Point mutations in a minibinder against a Peronosporaceae elicitin

Target, an elicitin from Peronosporaceae: MKTFAYAAAAAVACLATQTAAYDETTVCPSSETAKLLALAADPYLSSCQTASGYTFVPPSAYPTEAQVLLMCLTSDCYSLISDLLALDPSDCVIDFGTVKINVLELADSFLPNCTALGFSA

Starting minibinder: SKYKKEFDELKRLVALIKDEDIRKSILKILDRLERLVDENGDWSDAELKSIFAFFLNFIMQEINQ

Predicted starting complex, target first:
């Protein structure tokens, strides 16, 4: 179903962690947005965005399954996500206008999604 | 650097943020980004302009708090 595919594309990027409950309503304080801004200065950002076609800073959506697949093929994306997790994002949503993104959910779902797609995690 | 004016303007606006922790953090981030851009020619103009707009929007929201 298209609705399940869109919600599941965001939640399909989280296949291995479907039971994890992430907060999808509480708006993050501005200090959490600053963590995503810090990712703009990450040395792996440009190569990961280029290889995957996904824009992390600022995002307009959760990554599609195709973008997740490309990230799983890209070593710089693993490094970028590791750096993002090291910033200790909180369980809340940042409102980018076009989309609300839980950065912790985005970062936590990466390795399980790669495993679900057949990559070693 | 090619984008020195843009970075200098963002840093000038960061000085107006009232929250000391956010002000210091964003200034450090901008300094790191400028060094990366100067060292790495792989950044597209479109990519950087999107990032600059994101910084500007965040900084203006913090100033207006």
């Amino acid at each position: 179903m298209k609705t399940f595919a869109y919600a599941a594309a965001a939640a399909v990027a989280c296949l291995a962690t479907q039971t994890a409950a992430y907060d999808e309503t509480t708006v993050c304080p501005s200090s959490e947005t600053a963590k995503l801004l810090a990712l703009a200065a990450d040395p792996y950002l440009s190569s990961c965005q280029t290889a995957s076609g996904y824009t992390f800073v600022p995002p307009s959506a959760y990554p599609t399954e195709a973008q997740v697949l490309l990230m799983c093929l890209t070593s710089d994306c693993y490094s970028l996500i590791s750096d993002l997790l090291a910033l200790d994002p909180s369980d809340c949503v940042i409102d980018f206008g076009t989309v609300k993104i839980n950065v912790l959910e985005l970062a936590d779902s990466f390795l399980p999604n790669c495993t679900a797609l057949g990559f070693s995690a | 650097s090619k984008y020195k004016k843009e970075f200098d303007e963002l840093k000038r606006l960061v000085a107006l943020i009232k929250d000391e922790d956010i002000r210091k953090s964003i200034l450090k981030i901008l300094d790191r980004l400028e060094r990366l851009v100067d060292e790495n020619g792989d950044w597209s103009d479109a990519e950087l302009k999107s990032i600059f707009a994101f910084f500007l929007n965040f900084i203006m929201q913090e100033i207006n708090q």

Every structure and binding outcome here is a prediction drawn from a computed interface, and none was measured.

1. The first mutant carried I51A and was expected to bind less avidly than its parent, the starting design. In helix 3 of the binder, Ile51 had only grazed target Ala40, Leu45 and Val57, and alanine kept no lasting contact. Light as those contacts were, the larger side chain probably helped fill a nonpolar gap between the proteins. Ile51 stayed.

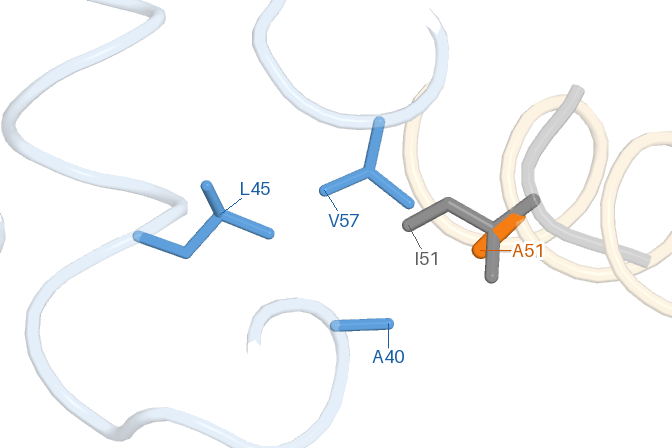
I51A beside target Ala40, Leu45 and Val57, with the old side chain in gray, the new one in orange and target residues in blue. Throughout, dashed lines are the polar contacts of just the one model drawn; the text follows the consensus of the predictions, so the two can differ.

2. Relative to the parent, L33A greatly weakened the predicted association. Binder Leu33, in helix 2, had rested against target Ala41, whereas the mutant could not be placed reliably on the target. A target alanine offers only a methyl group, so the binder probably has to supply most of the nonpolar bulk here. Leucine was retained.

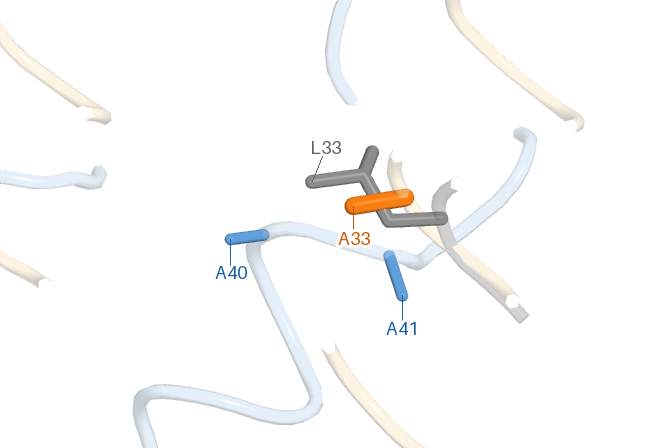
L33A with target Ala40 and Ala41.

3. Taken as a whole, the L36F and F54M mutant was predicted to bind far less tightly than the parent. Binder Leu36, in helix 2, had covered target Ala41 and Pro43. Binder Phe54, in helix 3, had nestled among target Thr33, Leu36, Leu37, Val57, Pro58 and Phe96, a largely hydrophobic pocket well suited to an aromatic ring. No trustworthy complex emerged for the mutant, and this pair alone could not show which mutation cost more. Both were dropped.

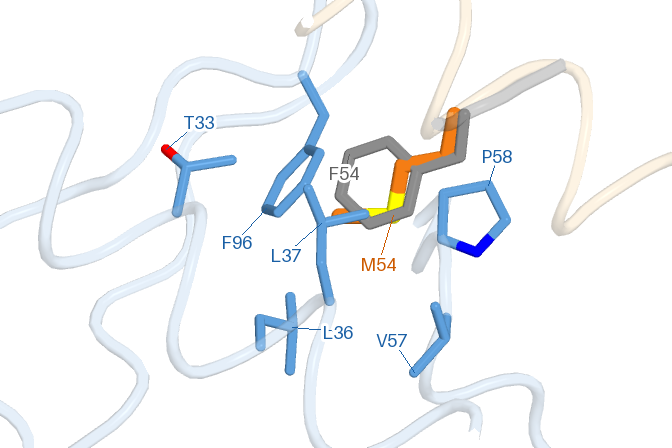
F54M among target Thr33, Leu36, Leu37, Val57, Pro58 and Phe96.

4. Per the model, L36R with Q65N probably lowered affinity. Binder Arg36 still lay against target Ala41 and Pro43 and added a hydrogen bond to the Ala41 backbone, while the binder's terminal residue 65 had no stable contact in either form. Elsewhere, binder Ile29 lost target Leu37, and binder Phe55 lost target Ala40. The new hydrogen bond apparently did not pay for the lost packing, and the parent stood.

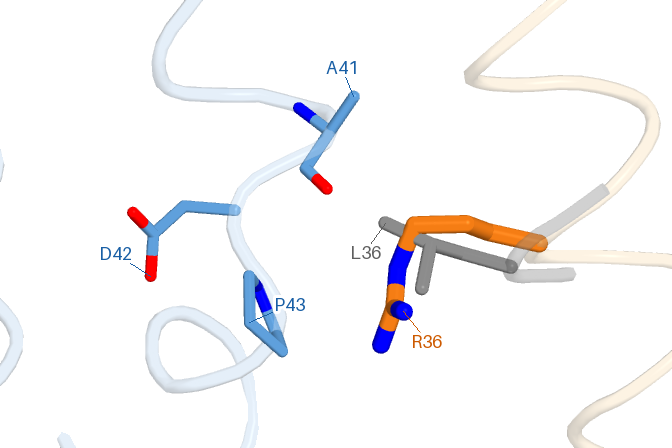
L36R near target Ala41, Asp42 and Pro43.

5. With L33Q, the binder's modelled hold on the target loosened sharply. Leucine had packed against target Ala41, but glutamine gave no dependable binding geometry. Since glutamine is close to leucine in size, this result and L33A together suggested that the position needed hydrophobic character as well as bulk. The mutation was discarded.

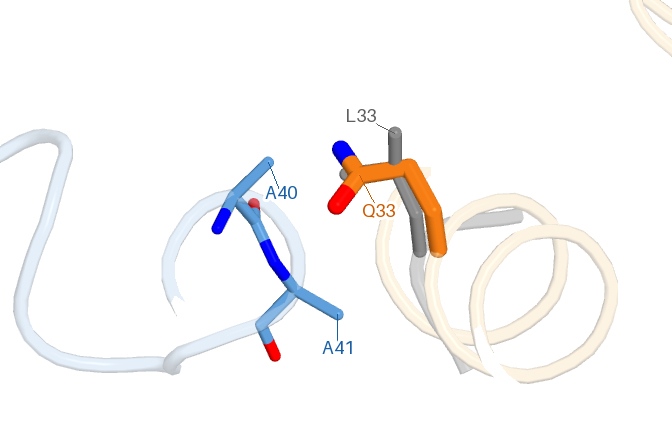
L33Q with target Ala40 and Ala41.

6. L36F on its own came out worse than the parent in predicted binding. The ring kept the contact with target Pro43 but lost Ala41, although binder Leu33 picked up target Ala40. A flat ring may fit this spot less well than a branched leucine, which was kept. The loss was milder than in mutant 3, implying that F54M had added to the damage there.

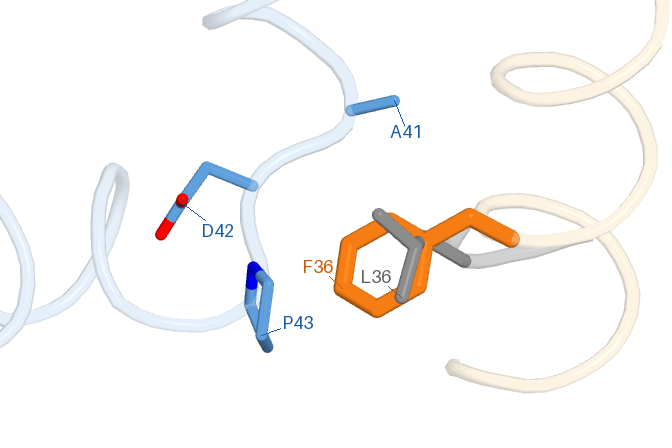
L36F near target Ala41, Asp42 and Pro43.

7. The binder with W43H was expected to bind far more avidly than the parent. Position 43 lies in the binder's loop between helices 2 and 3, and both tryptophan and histidine packed against target Ser46, so the contacts did not explain the gain. Possibly a smaller, more polar ring sat more comfortably beside the serine. This mutant became the parent.

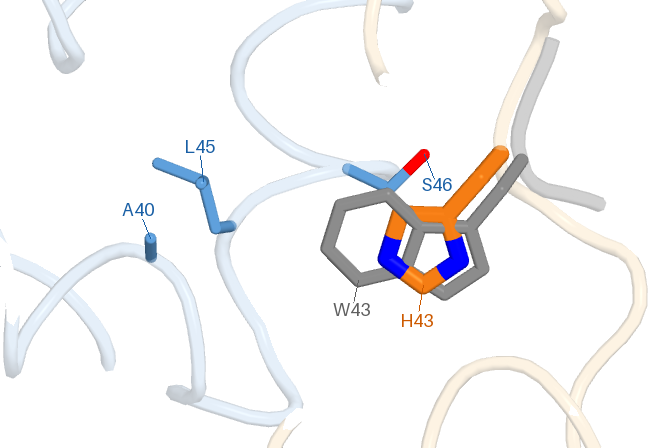
W43H with target Ala40, Leu45 and Ser46.

8. Relative to that new parent, K24L with K28D strengthened the computed association. Neither helix 2 position engaged the target steadily before or after, but binder Leu33 gained a contact with target Ala40. Replacing these lysines made the binder more negative and may have subtly shifted the helix. Any such effect was indirect and could not be assigned to one mutation. Both were carried forward.

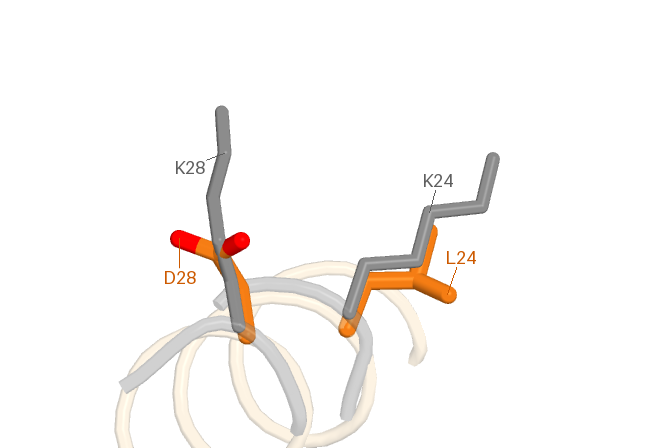
K24L and K28D on the binder, with no target residue near enough to be drawn.

9. The mutant combining I29V and F55Y looked likely, in the prediction, to bind less tightly than the parent. Binder Ile29, in helix 2, had spanned target Leu37 and Ala38, and the shorter valine reached only Ala38. In helix 3, Tyr55 preserved the packing on target Leu37 and Ala40 and added a hydrogen bond to the Leu37 backbone. Binder Phe58 gained target Ala34, while binder Leu33 lost target Ala40. As in mutant 4, an extra hydrogen bond seemed not to offset disturbed packing, though either mutation could have been responsible. Neither was kept.

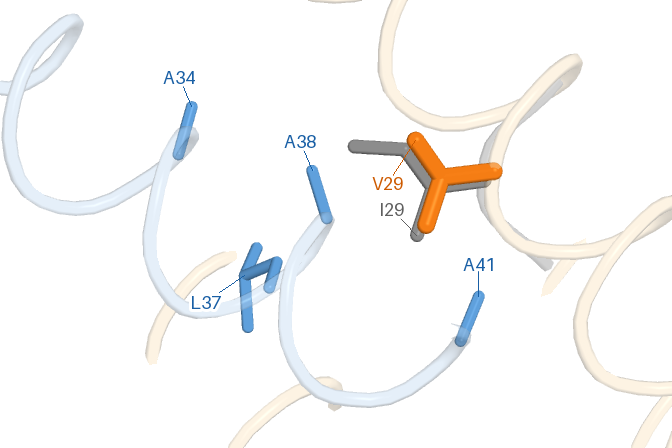
I29V with target Ala34, Leu37, Ala38 and Ala41.

10. According to the model, L36W with H43T probably lowered affinity a great deal. Like phenylalanine before it, binder Trp36 touched target Pro43 but not Ala41. In the binder's loop, His43 had brushed target Ala40 and Ser46 in this parent, and threonine brushed only Ser46. Binder Ile29 also lost target Leu37, and the backbone hydrogen bond between binder Asp42 and target Ser46 disappeared. The bulky indole may have pushed the surfaces apart, but losing histidine could also have mattered. The pair was rejected.

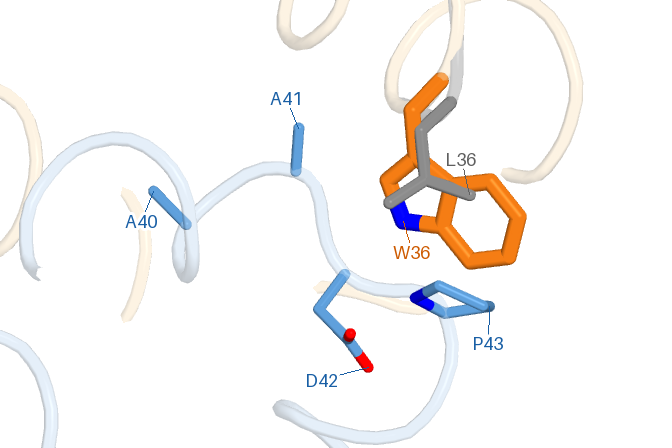
L36W beside target Ala40, Ala41, Asp42 and Pro43.

11. With A15K and K49E, the predicted hold on the target was essentially unchanged. Binder positions 15, in helix 1, and 49, in helix 3, had no persistent target contact with either the old or the new residues, which probably explains why the new charges were tolerated. The parent stayed as it was.

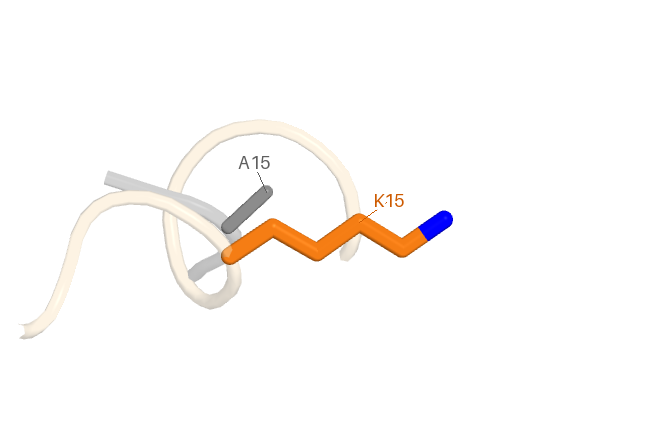
A15K on the binder, with no target residue close enough to show.

12. D42A came out about equivalent to the parent in computed binding. This binder loop residue lost its backbone hydrogen bond with target Ser46. Its neighbor His43, however, gained a hydrogen bond to the backbone of target Ala40 and packed against target Leu45. The loop seemed to have traded one attachment for another of similar worth, and the mutation was not adopted.

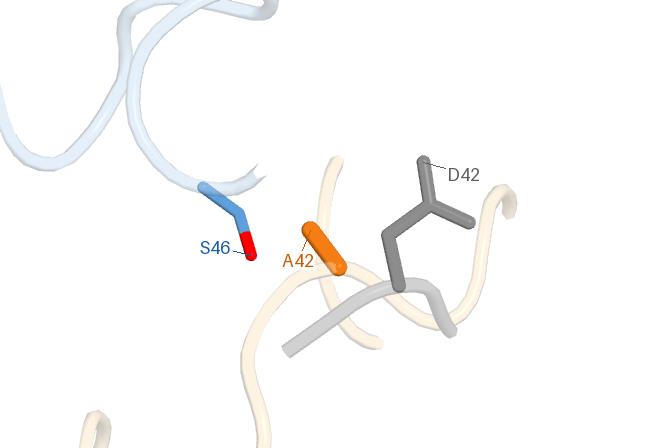
D42A next to target Ser46.

13. The binder with L33M and N40T was predicted to bind more avidly than the parent. Met33 covered target Ala40 and Ala41 just as leucine had, and binder residue 40, also in helix 2, made no steady contact as asparagine or threonine. Binder Ile51 even lost its packing on target Ala40, so the contacts offered no clear explanation. Flexible methionine may have fitted the two alanines more closely, but its effect was not separated from that of N40T. Both entered the parent.

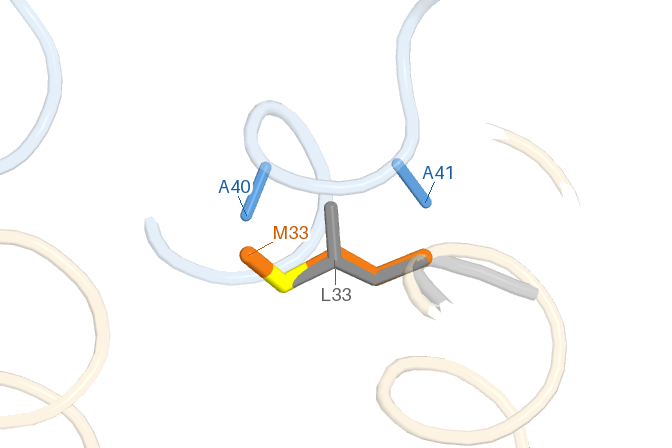
L33M with target Ala40 and Ala41.

14. Relative to the updated parent, M33F with K49E did not appreciably alter the modelled association. Binder Phe33 packed on the same target Ala40 and Ala41, and binder residue 49 again stayed out of contact. Binder Ile51 gained target Val57, while binder Ile29 lost target Leu37. Since K49E had already appeared in a neutral pair, position 33 seemed to accept several large hydrophobic side chains. Met33 and Lys49 remained.

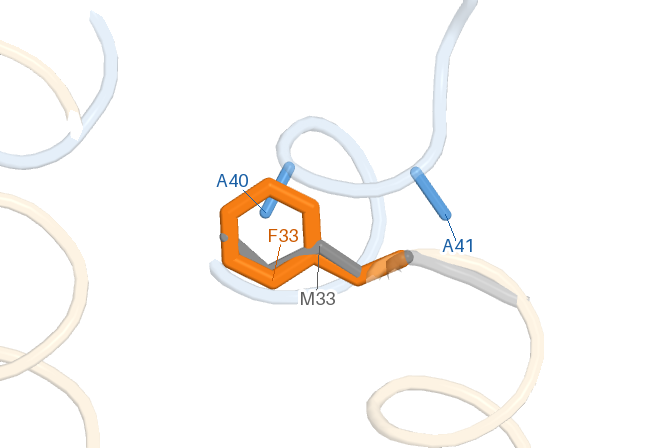
M33F with target Ala40 and Ala41.

15. Taken together, R32F and F58Y gave a mutant expected to bind far less tightly than the parent. Binder Arg32, in helix 2, had leaned on target Ala41, and binder Phe58, in helix 3, had lain across target Ser30, Thr33 and Leu37. The mutant had no convincing docked arrangement to inspect. Burying a tyrosine hydroxyl could have been costly, as could swapping a flexible, charged arginine for a rigid ring. Neither mutation went forward.

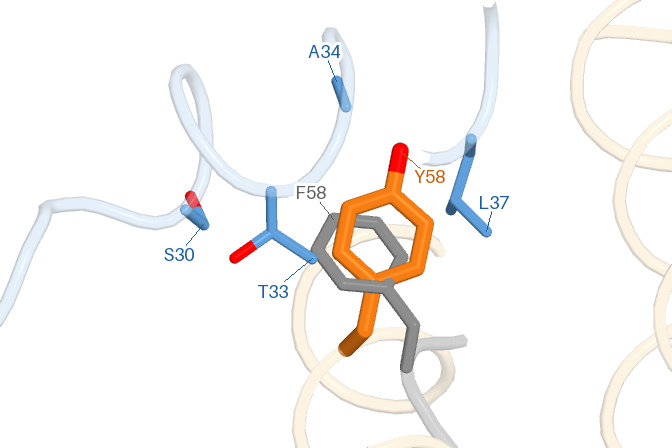
F58Y with target Ser30, Thr33, Ala34 and Leu37.

16. Per the model, S25E with S50T probably left affinity where it was. In binder helix 2, Glu25 just reached target Ala34, where serine had made no regular contact. In helix 3, Thr50 skimmed target Val57 and Pro58 as Ser50 had. Both positions appeared too peripheral for these changes to matter, and the parent was retained.

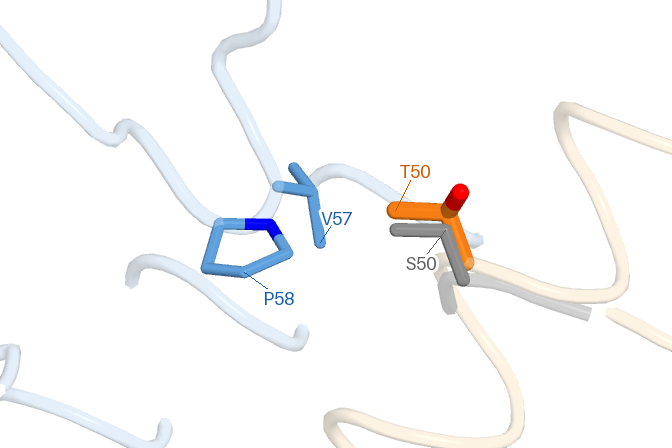
S50T near target Val57 and Pro58.

17. With M33R, the computed hold on the target loosened drastically. Arginine still packed against target Ala40 and Ala41 and added a hydrogen bond to the Ala40 backbone, and binder Ile51 regained target Ala40. The contacts alone therefore did not account for the loss. A likely cause was the cost of stripping water from a charged group on a nonpolar surface, consistent with the glutamine result at this position. Methionine stayed.

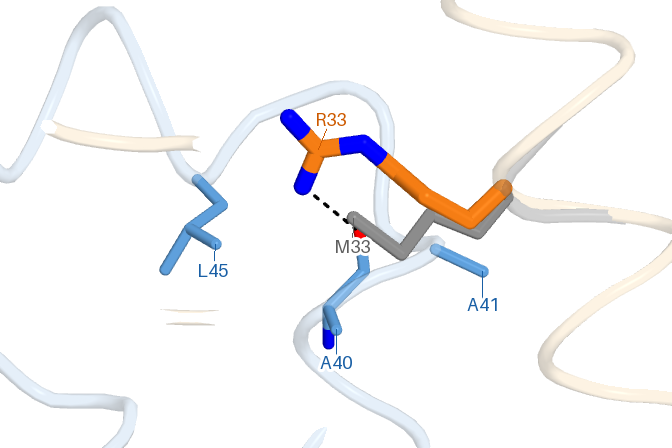
M33R beside target Ala40, Ala41 and Leu45.

18. F54Q with E62D came out far worse than the parent in predicted binding. In binder helix 3, Phe54 had filled the target's hydrophobic pocket and Glu62 had hydrogen bonded to target Ser30. The mutant's placement was too uncertain to assign contacts. Glutamine would bring a polar amide to the pocket, and the shorter aspartate might fall short of the serine, but their shares of the loss were unknown. Both were dropped.

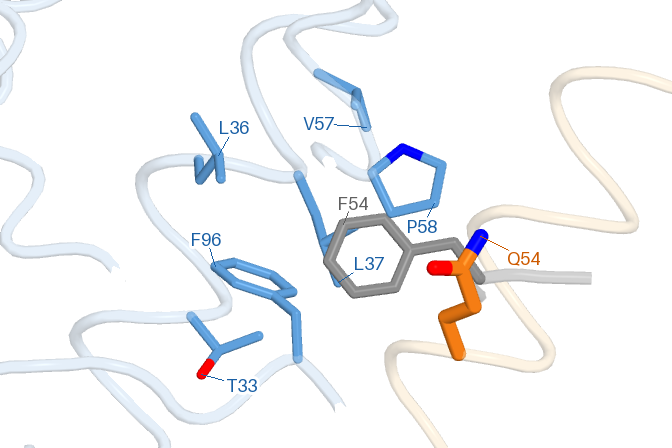
F54Q among target Thr33, Leu36, Leu37, Val57, Pro58 and Phe96.

19. The binder with F54Y alone was expected to bind far less avidly than the parent. Tyrosine kept contact with target Leu37, Val57, Pro58 and Phe96 but lost target Thr33 and Leu36. The pocket probably had neither room nor a polar partner for the added hydroxyl, forcing the ring to sit differently. Phe54 was kept.

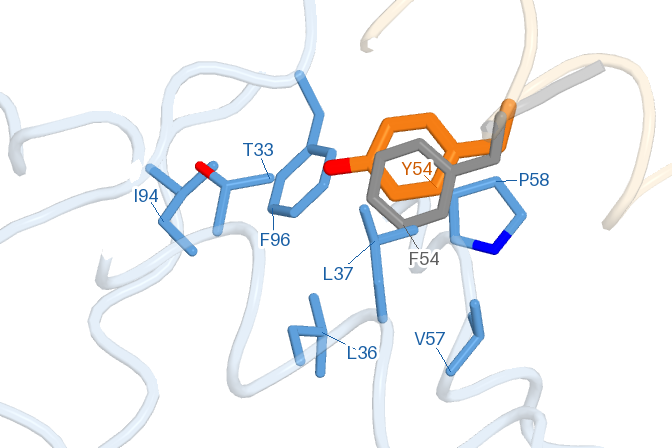
F54Y among target Thr33, Leu36, Leu37, Val57, Pro58, Ile94 and Phe96.

The best design overall was mutant 13, which carried K24L, K28D, L33M, N40T and W43H. It had a confidently modelled interface and was predicted to bind far better than the starting design.

Its sequence: SKYKKEFDELKRLVALIKDEDIRLSILDILDRMERLVDETGDHSDAELKSIFAFFLNFIMQEINQ

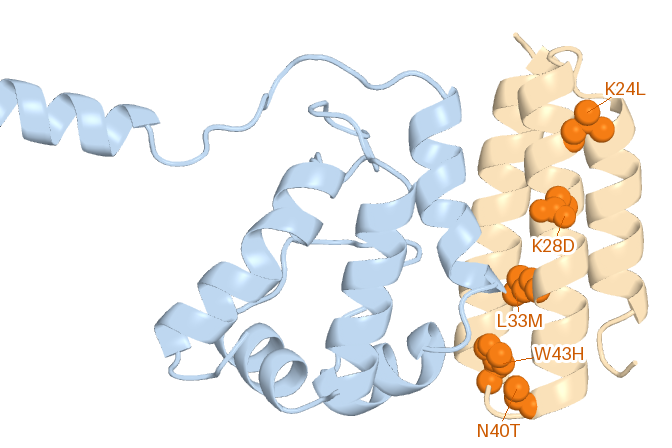
The final complex, with the target in pale blue, the binder in pale orange and the side chains that differ from the start as orange spheres.

Against this elicitin, the predictions favored a closely fitted hydrophobic face built from binder helices 2 and 3. On helix 3, that meant phenylalanine at 54, in the pocket formed by target Thr33, Leu36, Leu37, Val57, Pro58 and Phe96. Every mutant that replaced it fared far worse, even when the only change was a hydroxyl. Binder Phe55 and Phe58 extended the packing around target Leu37, and isoleucine was preferred to alanine at 51. Binder Glu47 supplied hydrogen bonds to target Ser46 and Gln49, and binder Glu62 to target Ser30, though neither glutamate was tested alone.

On helix 2, the predictions favored nonpolar side chains long enough to reach the target's alanine-rich helix. Binder Ile22, Ile26 and Ile29 covered target Ser30, Ala34, Leu37 and Ala38, with binder Arg32 resting on target Ala41. Binder position 33 needed a large hydrophobic residue such as methionine, leucine or phenylalanine, and position 36 did best with leucine. In the binder's loop, histidine at 43 was strongly preferred to tryptophan.

The predictions argued against small, polar or charged residues at binder position 33, aromatic rings at 36, and trimming hydrophobic side chains at the interface. New hydrogen bonds to the target backbone never came with a predicted gain, whereas charge changes away from the interface were tolerated or formed part of an improvement.